A two-helix minibinder against a bacterial thioredoxin-like protein

The starting design is a 69-residue minibinder whose two helices lie against a largely helical face of a bacterial thioredoxin-like fold domain-containing protein.

Target: MDAVAYIDAEVIGFVNDTLVPLRLAAADPLLGPRYRIKWTPTLLILDAEGVEQYRTLGFYPPQELIPSLLLGIGKARFNQPDRPAACDCFSSIIDRYPASPQAPEALYLNGVSRYIETHDVANLVAIYDRLAAGYPDSPWLTRADPYRLLKK

Starting design: SEEIKRLIELLRMLMQQLYDAKKELAEALAAGGGSADIRAEIRDIKNYIEELFFIIRDISKKLIEKLRQ

Computed backbone of the complex, before any changes:
Amino acid sequence: MDAVAYIDAEVIGFVNDTLVPLRLAAADPLLGPRYRIKWTPTLLILDAEGVEQYRTLGFYPPQELIPSLLLGIGKARFNQPDRPAACDCFSSIIDRYPASPQAPEALYLNGVSRYIETHDVANLVAIYDRLAAGYPDSPWLTRADPYRLLKK
Amino acid sequence: SEEIKRLIELLRMLMQQLYDAKKELAEALAAGGGSADIRAEIRDIKNYIEELFFIIRDISKKLIEKLRQ
Repeated sequence: MDAVAYIDAEVIGFVNDTLVPLRLAAADPLLGPRYRIKWTPTLLILDAEGVEQYRTLGFYPPQELIPSLLLGIGKARFNQPDRPAACDCFSSIIDRYPASPQAPEALYLNGVSRYIETHDVANLVAIYDRLAAGYPDSPWLTRADPYRLLKK
Repeated sequence: SEEIKRLIELLRMLMQQLYDAKKELAEALAAGGGSADIRAEIRDIKNYIEELFFIIRDISKKLIEKLRQ
């Protein structure tokens, strides 16, 4: 089954503005094997060299799909590297999809990216403070726990 | 309590996280296969390890500066 999520207007607008959208049959004789497609639908995010940066399996409603795509794009930009562009993606998840499962990870990676760019420990403290306030049960708060020691 | 003590404890916690992440990486590599899920997990763990090295190095520099005061 082709990705039904592309028919939602918000998802279609996001894909057309952010990515070069491609749709492939699961049985495509060249690209199916190249990317080891085992399930349909499968969504891939590739960089300009065709290297896979992110993968998600199965159908997602638009509210879940967009934060998944943003996280994948953000990680791809992080790895290029283009950390400011990565932060744009992570900030979009935090601001527009705060209830998404991707939001705690986006918050963490955004703060680390900003720390790497600035060496300002305030960015690490902010990771802890915001995760503790908004996502207290998240394993990402556990990862950020040491940063609370930078506050004093 | 003194900032030096907090920086030492922070470094201890980060070094433990690094050790745990290296162990997770070894386990993911040993799981083998060409699974896309495993490859993504390995990439994420490797990125995390690099981030920890960066942060540990920077915090170590701050600790050394404080010890020289």

On the binder's first helix, Glu9, Leu10, Met13, Leu14 and Gln17 gather around the target's Arg143, Pro146, Leu149 and Leu150. The second helix runs from Arg39 and Arg43, beside a target strand and loops, through Asp44 and Asn47 to Phe54, Ile55 and Asp58, which meet the target's Tyr115. All structures and outcomes here come from computer prediction, and none has been measured. Each variant mutates the baseline, meaning the best binder so far.

1. Is Arg39→Thr + Arg43→Tyr predicted to weaken or strengthen the grip on the target? Weaken it, so the starting design stays. Thr39 escapes the like charges of the target's Arg36 and Arg55 but finds no lasting partner. Arg43 hydrogen-bonded to the backbone of the target's Glu52 and Gln53, whereas Tyr43 bonds to and rests against Gln53 and Asn79. The flexible arginine may suit that backbone better, though either mutation could be responsible.

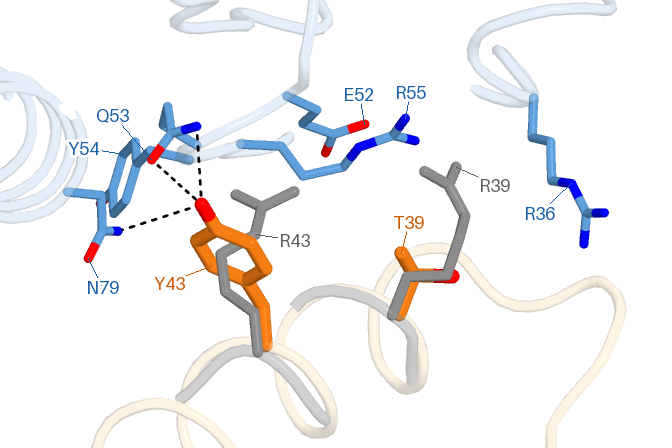
Arg39→Thr and Arg43→Tyr near the target's Arg36, Glu52, Gln53, Arg55 and Asn79, with old side chains gray, new ones orange and target residues blue. The close-ups each come from a single predicted structure, whose polar contacts are dashed; the text goes by what most predictions agree on, which may be fewer bonds.

2. What is your best estimate for Asp44→Glu + Asp58→Glu: stronger, weaker or unchanged binding? Weaker, by the prediction, and both aspartates remain. Glu44 keeps the salt bridge to the target's Lys75 and still sits near its negative Glu105. Glu58 leans on the target's Tyr115 but loses the hydrogen bonds to Tyr115 and His119, and binder Ala36 leaves the target's Arg55. The charges are conserved, so the extra length probably spoils the fit somewhere.

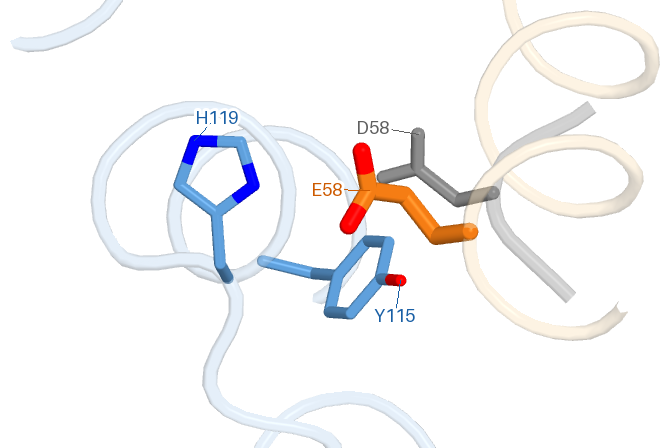
Asp58→Glu beside the target's Tyr115 and His119.

3. Good or bad for predicted binding: Phe54→Glu + Asp58→Glu? Bad, and the baseline stands. Phe54 lay across the target's Tyr115, Ile116 and His119, while Glu54 only grazes Tyr115 and His119. This time Glu58 keeps both hydrogen bonds, so suspicion falls on the lost ring: a carboxylate is a poor cover for an aromatic and aliphatic patch.

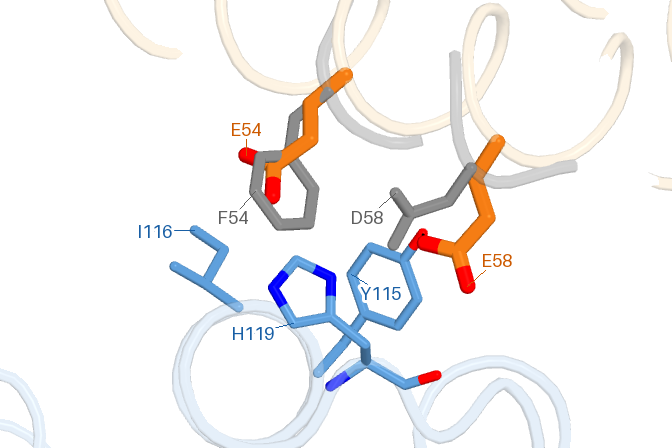
Phe54→Glu and Asp58→Glu with the target's Tyr115, Ile116 and His119.

4. Should Arg6→Glu + Leu14→Tyr bind more or less avidly than the baseline? Far less avidly, in the model, which cannot settle on a binding position; the variant is dropped. Arg6 only brushed the target's Leu149 and Lys152, and Leu14 sat against its Pro146. A larger ring may crowd that proline, but without a reliable structure we cannot separate this from the charge reversal.

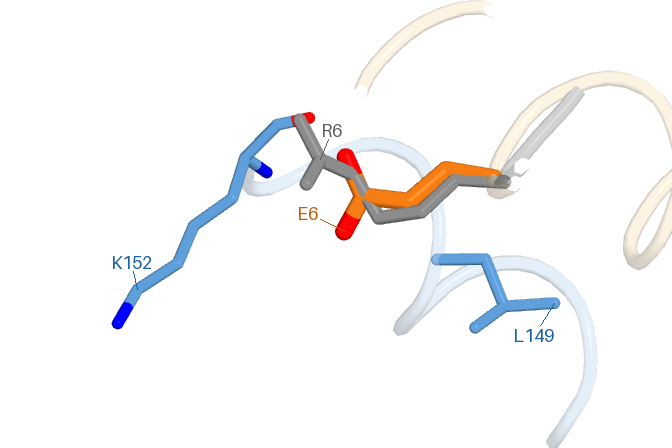
Arg6→Glu near the target's Leu149 and Lys152, with the variant overlaid on the baseline's pose.

5. Is the Met13→Trp + Asn47→His variant expected to bind worse? Yes, much worse, and it goes no further. Trp13 still touches the target's Pro146, and His47 keeps the hydrogen bond to its Asn79. However, binder Leu14 and Gln17 come off Pro146, and Gln17 loses its bond to the target's Arg143 backbone. Bulk at either mutated site may be prying the first helix away.

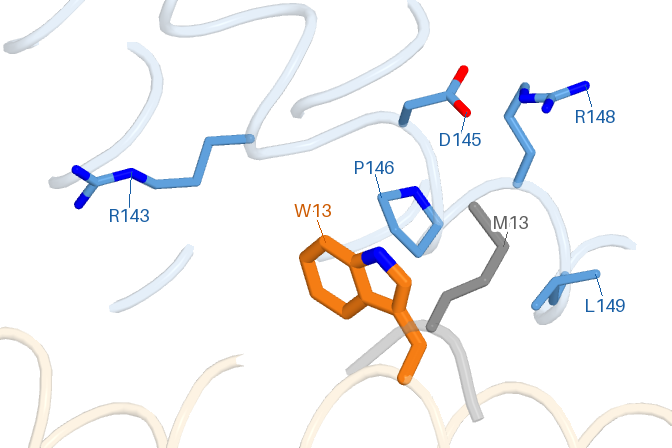
Met13→Trp among the target's Arg143, Asp145, Pro146, Arg148 and Leu149.

6. Does Arg39→Tyr + Asp58→Asn loosen or tighten the modelled grip? Neither, so we keep the baseline. Tyr39 trades the repulsion from the target's Arg36 and Arg55 for contact with its Val51. Asn58 gives up the hydrogen bonds to the target's Tyr115 and His119 and hardly reaches them. A gain may be cancelling a loss, or both mutations may matter little.

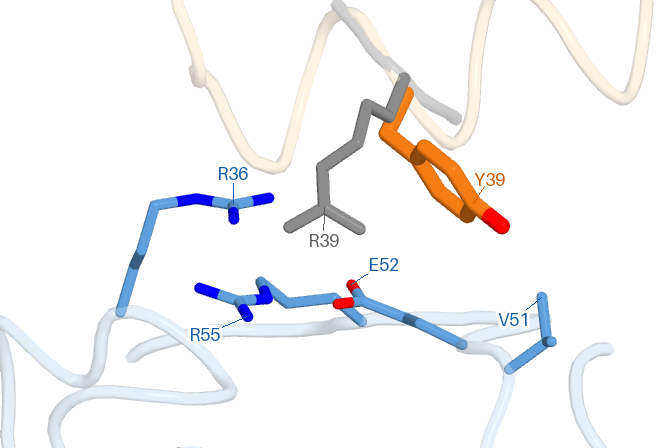
Arg39→Tyr near the target's Arg36, Val51, Glu52 and Arg55.

7. Would you estimate that Leu10→Tyr + Arg39→Ala strengthens, weakens or preserves binding? It weakens it greatly, by this estimate, leaving no trustworthy arrangement of the complex, and is discarded. Leu10 nestled among the target's Pro146, Leu149 and Leu150, where a long ring with a hydroxyl may not fit. Arg39, which faced the target's arginines, has already been replaced without such a collapse, making position 10 the likelier cause.

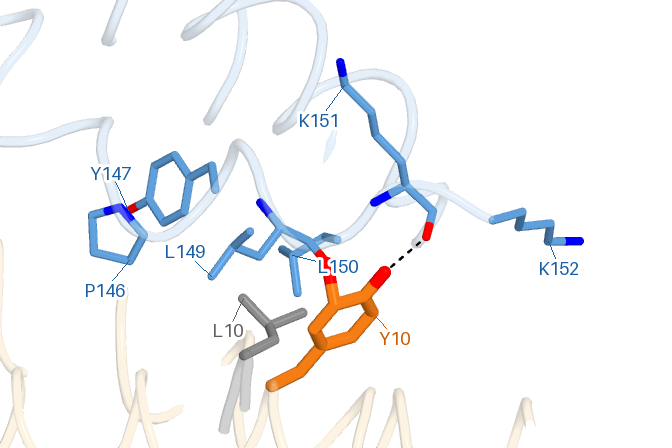
Leu10→Tyr with the target's Pro146, Tyr147, Leu149 and Leu150.

8. Is Glu3→Trp + Asn47→His good or bad for computed binding? Very bad, and neither mutation is kept. Glu3 scarcely reached the target's Lys152, but Trp3 settles on its Leu149 and Leu150, and the binder shifts. Binder Arg6 and Leu7 now meet the target's Pro146, while Leu10 loses both Pro146 and Leu149. Tryptophan may be competing for the leucine's patch. Yet His47, though still bonded to the target's Asn79, has now appeared in two large losses and may share the blame.

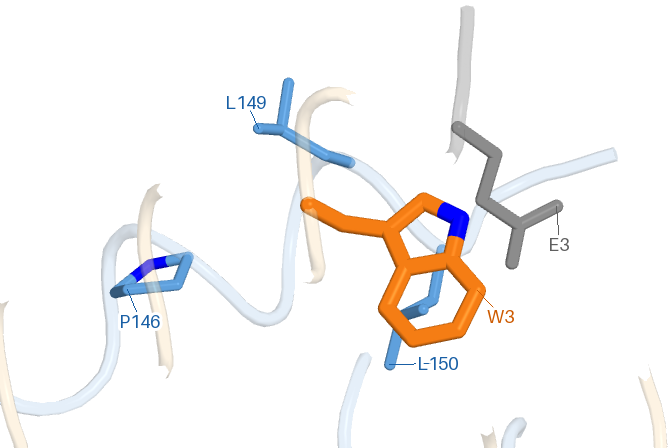
Glu3→Trp by the target's Pro146, Leu149 and Leu150, with the old binder overlaid on the new pose.

9. Will Glu9→Phe + Arg43→Phe hold the target more or less avidly? Less avidly, the prediction says, and the baseline is unchanged. Phe9 rests on the target's Leu149 just as the glutamate did. Phe43 has no side-chain donor for the backbone of the target's Glu52 and Gln53, and only skims Glu52. As in the first variant, a ring at 43 accompanies a loss, which suggests that arginine suits this polar edge better.

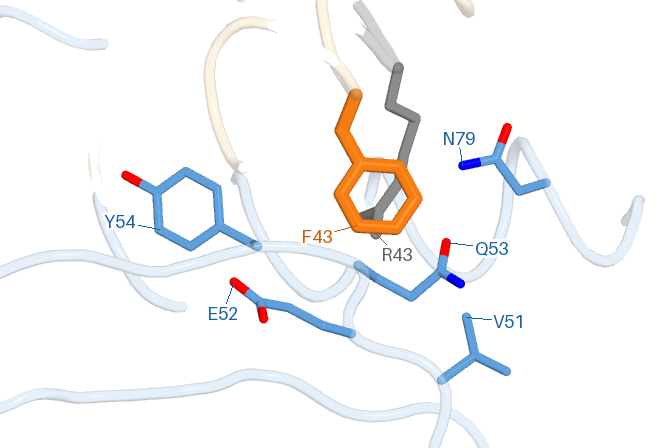
Arg43→Phe near the target's Val51, Glu52, Gln53, Tyr54 and Asn79.

10. Is Met13→Gln + Phe53→Glu going to bind worse in the model? No, better, and it becomes the baseline. Gln13 keeps methionine's contact with the target's Pro146, while binder position 53 has no regular target partner before or after. Binder Leu14 now reaches the target's Tyr147, and Asp58 and Lys62 gain contact with its His119, though the Lys62 bond also appeared in losing variants. A slim polar residue may suit position 13, but the contacts do not show which mutation helps.

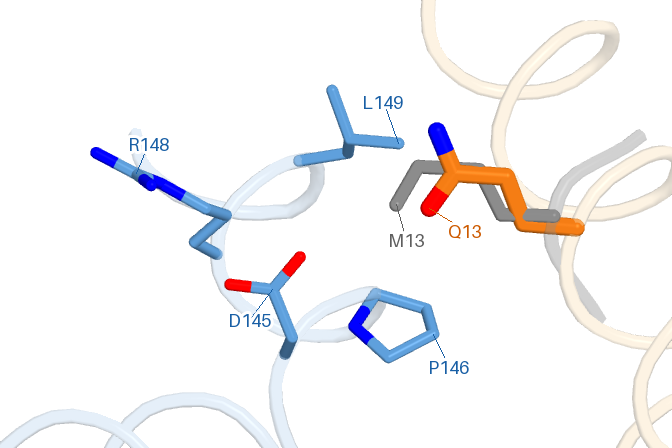
Met13→Gln beside the target's Asp145, Pro146, Arg148 and Leu149.

11. Does Leu10→Glu + Asn47→Thr weaken or strengthen the predicted grip? It weakens it severely, with no dependable placement of the binder, so the baseline holds. Glu10 would press a charge into the nonpolar patch formed by the target's Pro146, Leu149 and Leu150, a plausible cause. Asn47 is only just touching the target's Asn79 in this baseline, and we cannot tell what threonine does there.

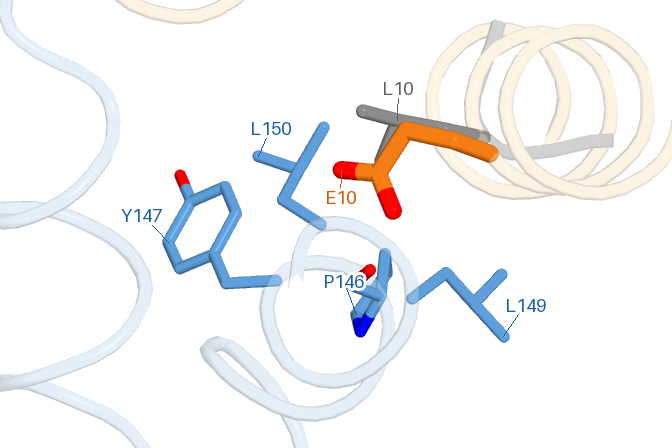
Leu10→Glu facing the target's Pro146, Tyr147, Leu149 and Leu150.

12. What would you estimate for Asn47→Ser: is binding strengthened, weakened or preserved? Strengthened, by this estimate, and we carry it forward. With a single mutation, the credit is clear. Ser47 turns a glancing contact with the target's Asn79 into a hydrogen bond, and binder Leu10 also reaches the target's Tyr147. Histidine bonded to Asn79 too, so serine's advantage probably lies in making the bond with so little bulk.

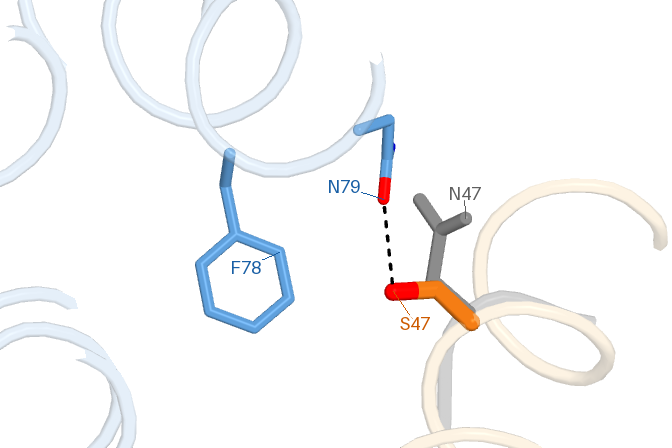
Asn47→Ser next to the target's Phe78 and Asn79.

13. Good or bad for expected binding: Glu51→Gln + Arg68→Asn? Good, and both mutations join the baseline. In the preceding design, Glu51 hydrogen-bonded to the target's Tyr108 and lay against Tyr108 and Val112. Gln51 gives up that bond and lies against Phe78 and Val112. A neutral amide should be easier than a charge to bury in such nonpolar surroundings. Position 68 has no sustained target contact either way, but its contribution is not separated out.

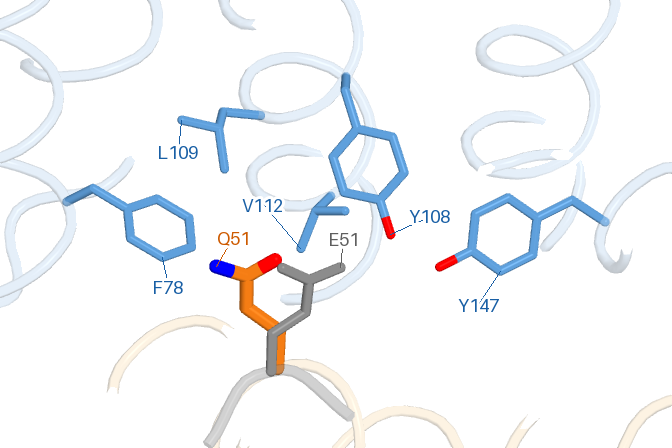
Glu51→Gln among the target's Phe78, Tyr108, Leu109, Val112 and Tyr147.

14. Is Ile59→Val + Lys62→Gly predicted to bind more or less avidly? About equally, and it is not adopted. Ile59 only grazed the target's Tyr115, Val121 and Leu150, and valine falls short of them. Gly62 loses lysine's bond to the target's His119 backbone and its contact with Val121. These contacts at the rim apparently contribute little.

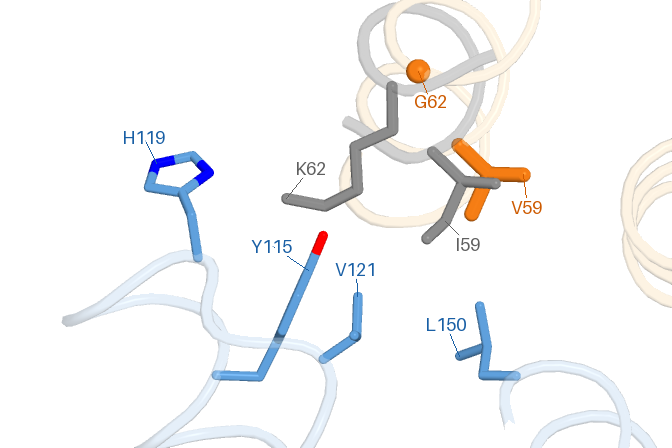
Ile59→Val and Lys62→Gly near the target's Tyr115, His119, Val121 and Leu150.

15. Should we expect Lys23→Met + Glu50→Ser to bind worse? No, about equally by the prediction, and the baseline remains. Neither position keeps up a contact with the target, before or after, which is probably why removing these opposite charges makes so little difference.

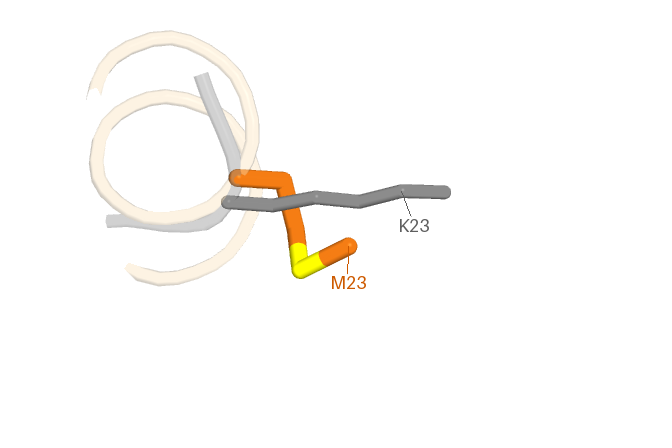
Lys23→Met, with no target residue close enough to draw.

16. Will Leu10→Arg + Asp58→Lys slacken or firm up the computed grip? Slacken it drastically; no convincing complex emerges, and the variant is set aside. Arg10 brings length and charge to the target's nonpolar Pro146, Leu149 and Leu150. Lys58 reverses the charge of a residue that bonded to the target's Tyr115 and His119. Both could hurt, although every replacement of Leu10 has accompanied this same collapse.

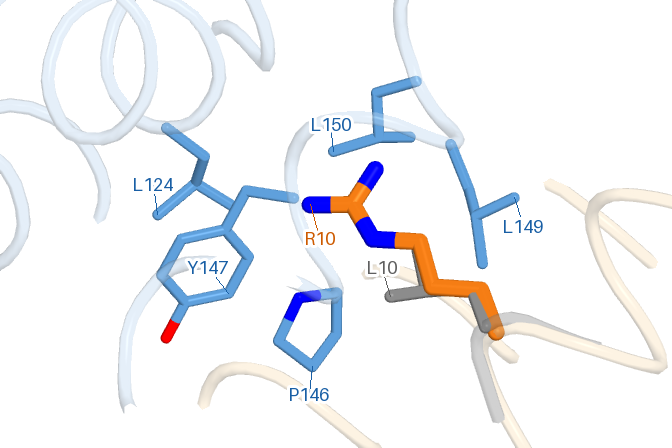
Leu10→Arg near the target's Leu124, Pro146, Tyr147, Leu149 and Leu150, with the variant overlaid on the baseline's pose.

17. By your estimate, does Arg43→Met + Gln51→Trp strengthen, weaken or preserve binding? It weakens it markedly in the prediction, and is rejected. Arg43 by now only brushes the target's Glu52 and Gln53, and Met43 rests on Gln53. Trp51 extends beyond the target's Phe78 and Val112 to Tyr108, Leu109 and Trp140. That looks attractive, but binder Ser47 loses its bond to the target's Asn79, and Phe54 leaves the target's His119. The large ring may be wedging its neighbours away, so more contact need not mean a better fit.

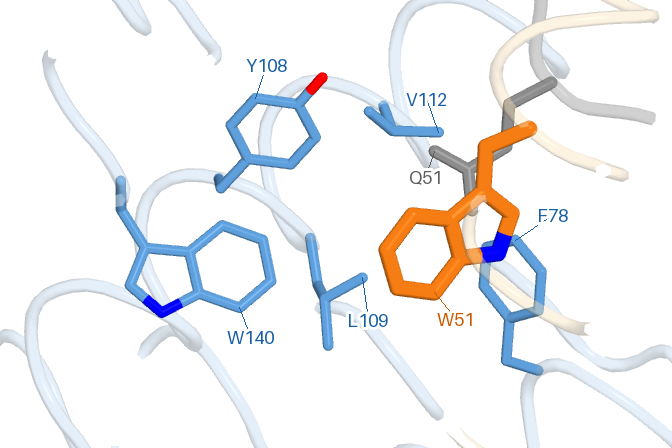
Gln51→Trp among the target's Phe78, Tyr108, Leu109, Val112 and Trp140.

18. Is Lys62→Arg good or bad for predicted binding? Neither, and lysine stays. Arg62 keeps the contact with the target's Val121 but loses the hydrogen bond to its His119 backbone. Together with the glycine variant, this suggests that the bond is dispensable.

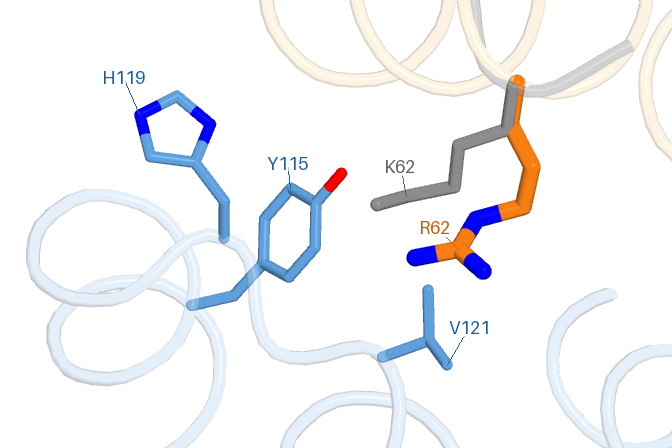
Lys62→Arg beside the target's Tyr115, His119 and Val121.

The best design comes from variant 13 and carries Met13→Gln + Asn47→Ser + Glu51→Gln + Phe53→Glu + Arg68→Asn. Its interface is modelled with confidence, and it is predicted to bind far better than the starting design.

Final design: SEEIKRLIELLRQLMQQLYDAKKELAEALAAGGGSADIRAEIRDIKSYIEQLEFIIRDISKKLIEKLNQ

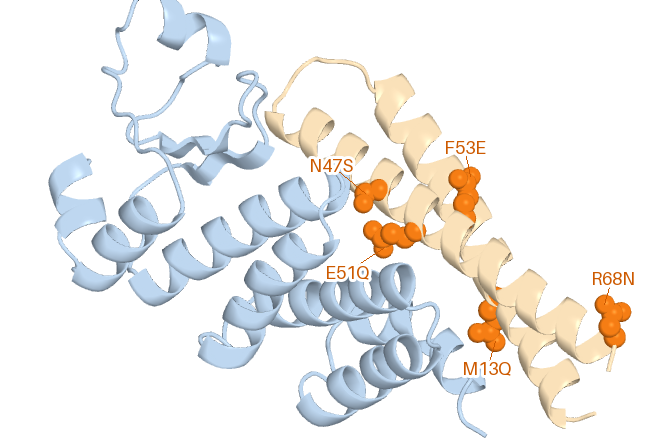
The final complex, with the target pale blue, the binder pale orange and the side chains that differ from the start as orange spheres.

So what does this target want from a binder? The predictions favor nonpolar side chains of the right size at two patches: Leu10 on the target's Pro146, Leu149 and Leu150, and Phe54, with the untested Ile55 beside it, around the target's Tyr115. Between them, they favor a small hydrogen-bonding Ser47 facing the target's Asn79 and a neutral, slim Gln51 against its Phe78 and Val112. Gln13 suits the edge of the target's Pro146. Only the serine's benefit was isolated, so the other preferences are inferences from paired mutations.

No variant improves on Arg43, Asp44 or Asp58 at their polar sites, while positions 23, 50, 59 and 62 appear tolerant. The predictions advise against charge or a large ring at 10, glutamate at 54, and bulky rings at 3, 13, 14, 43, 47 or 51, where an added contact can come at the expense of the existing fit.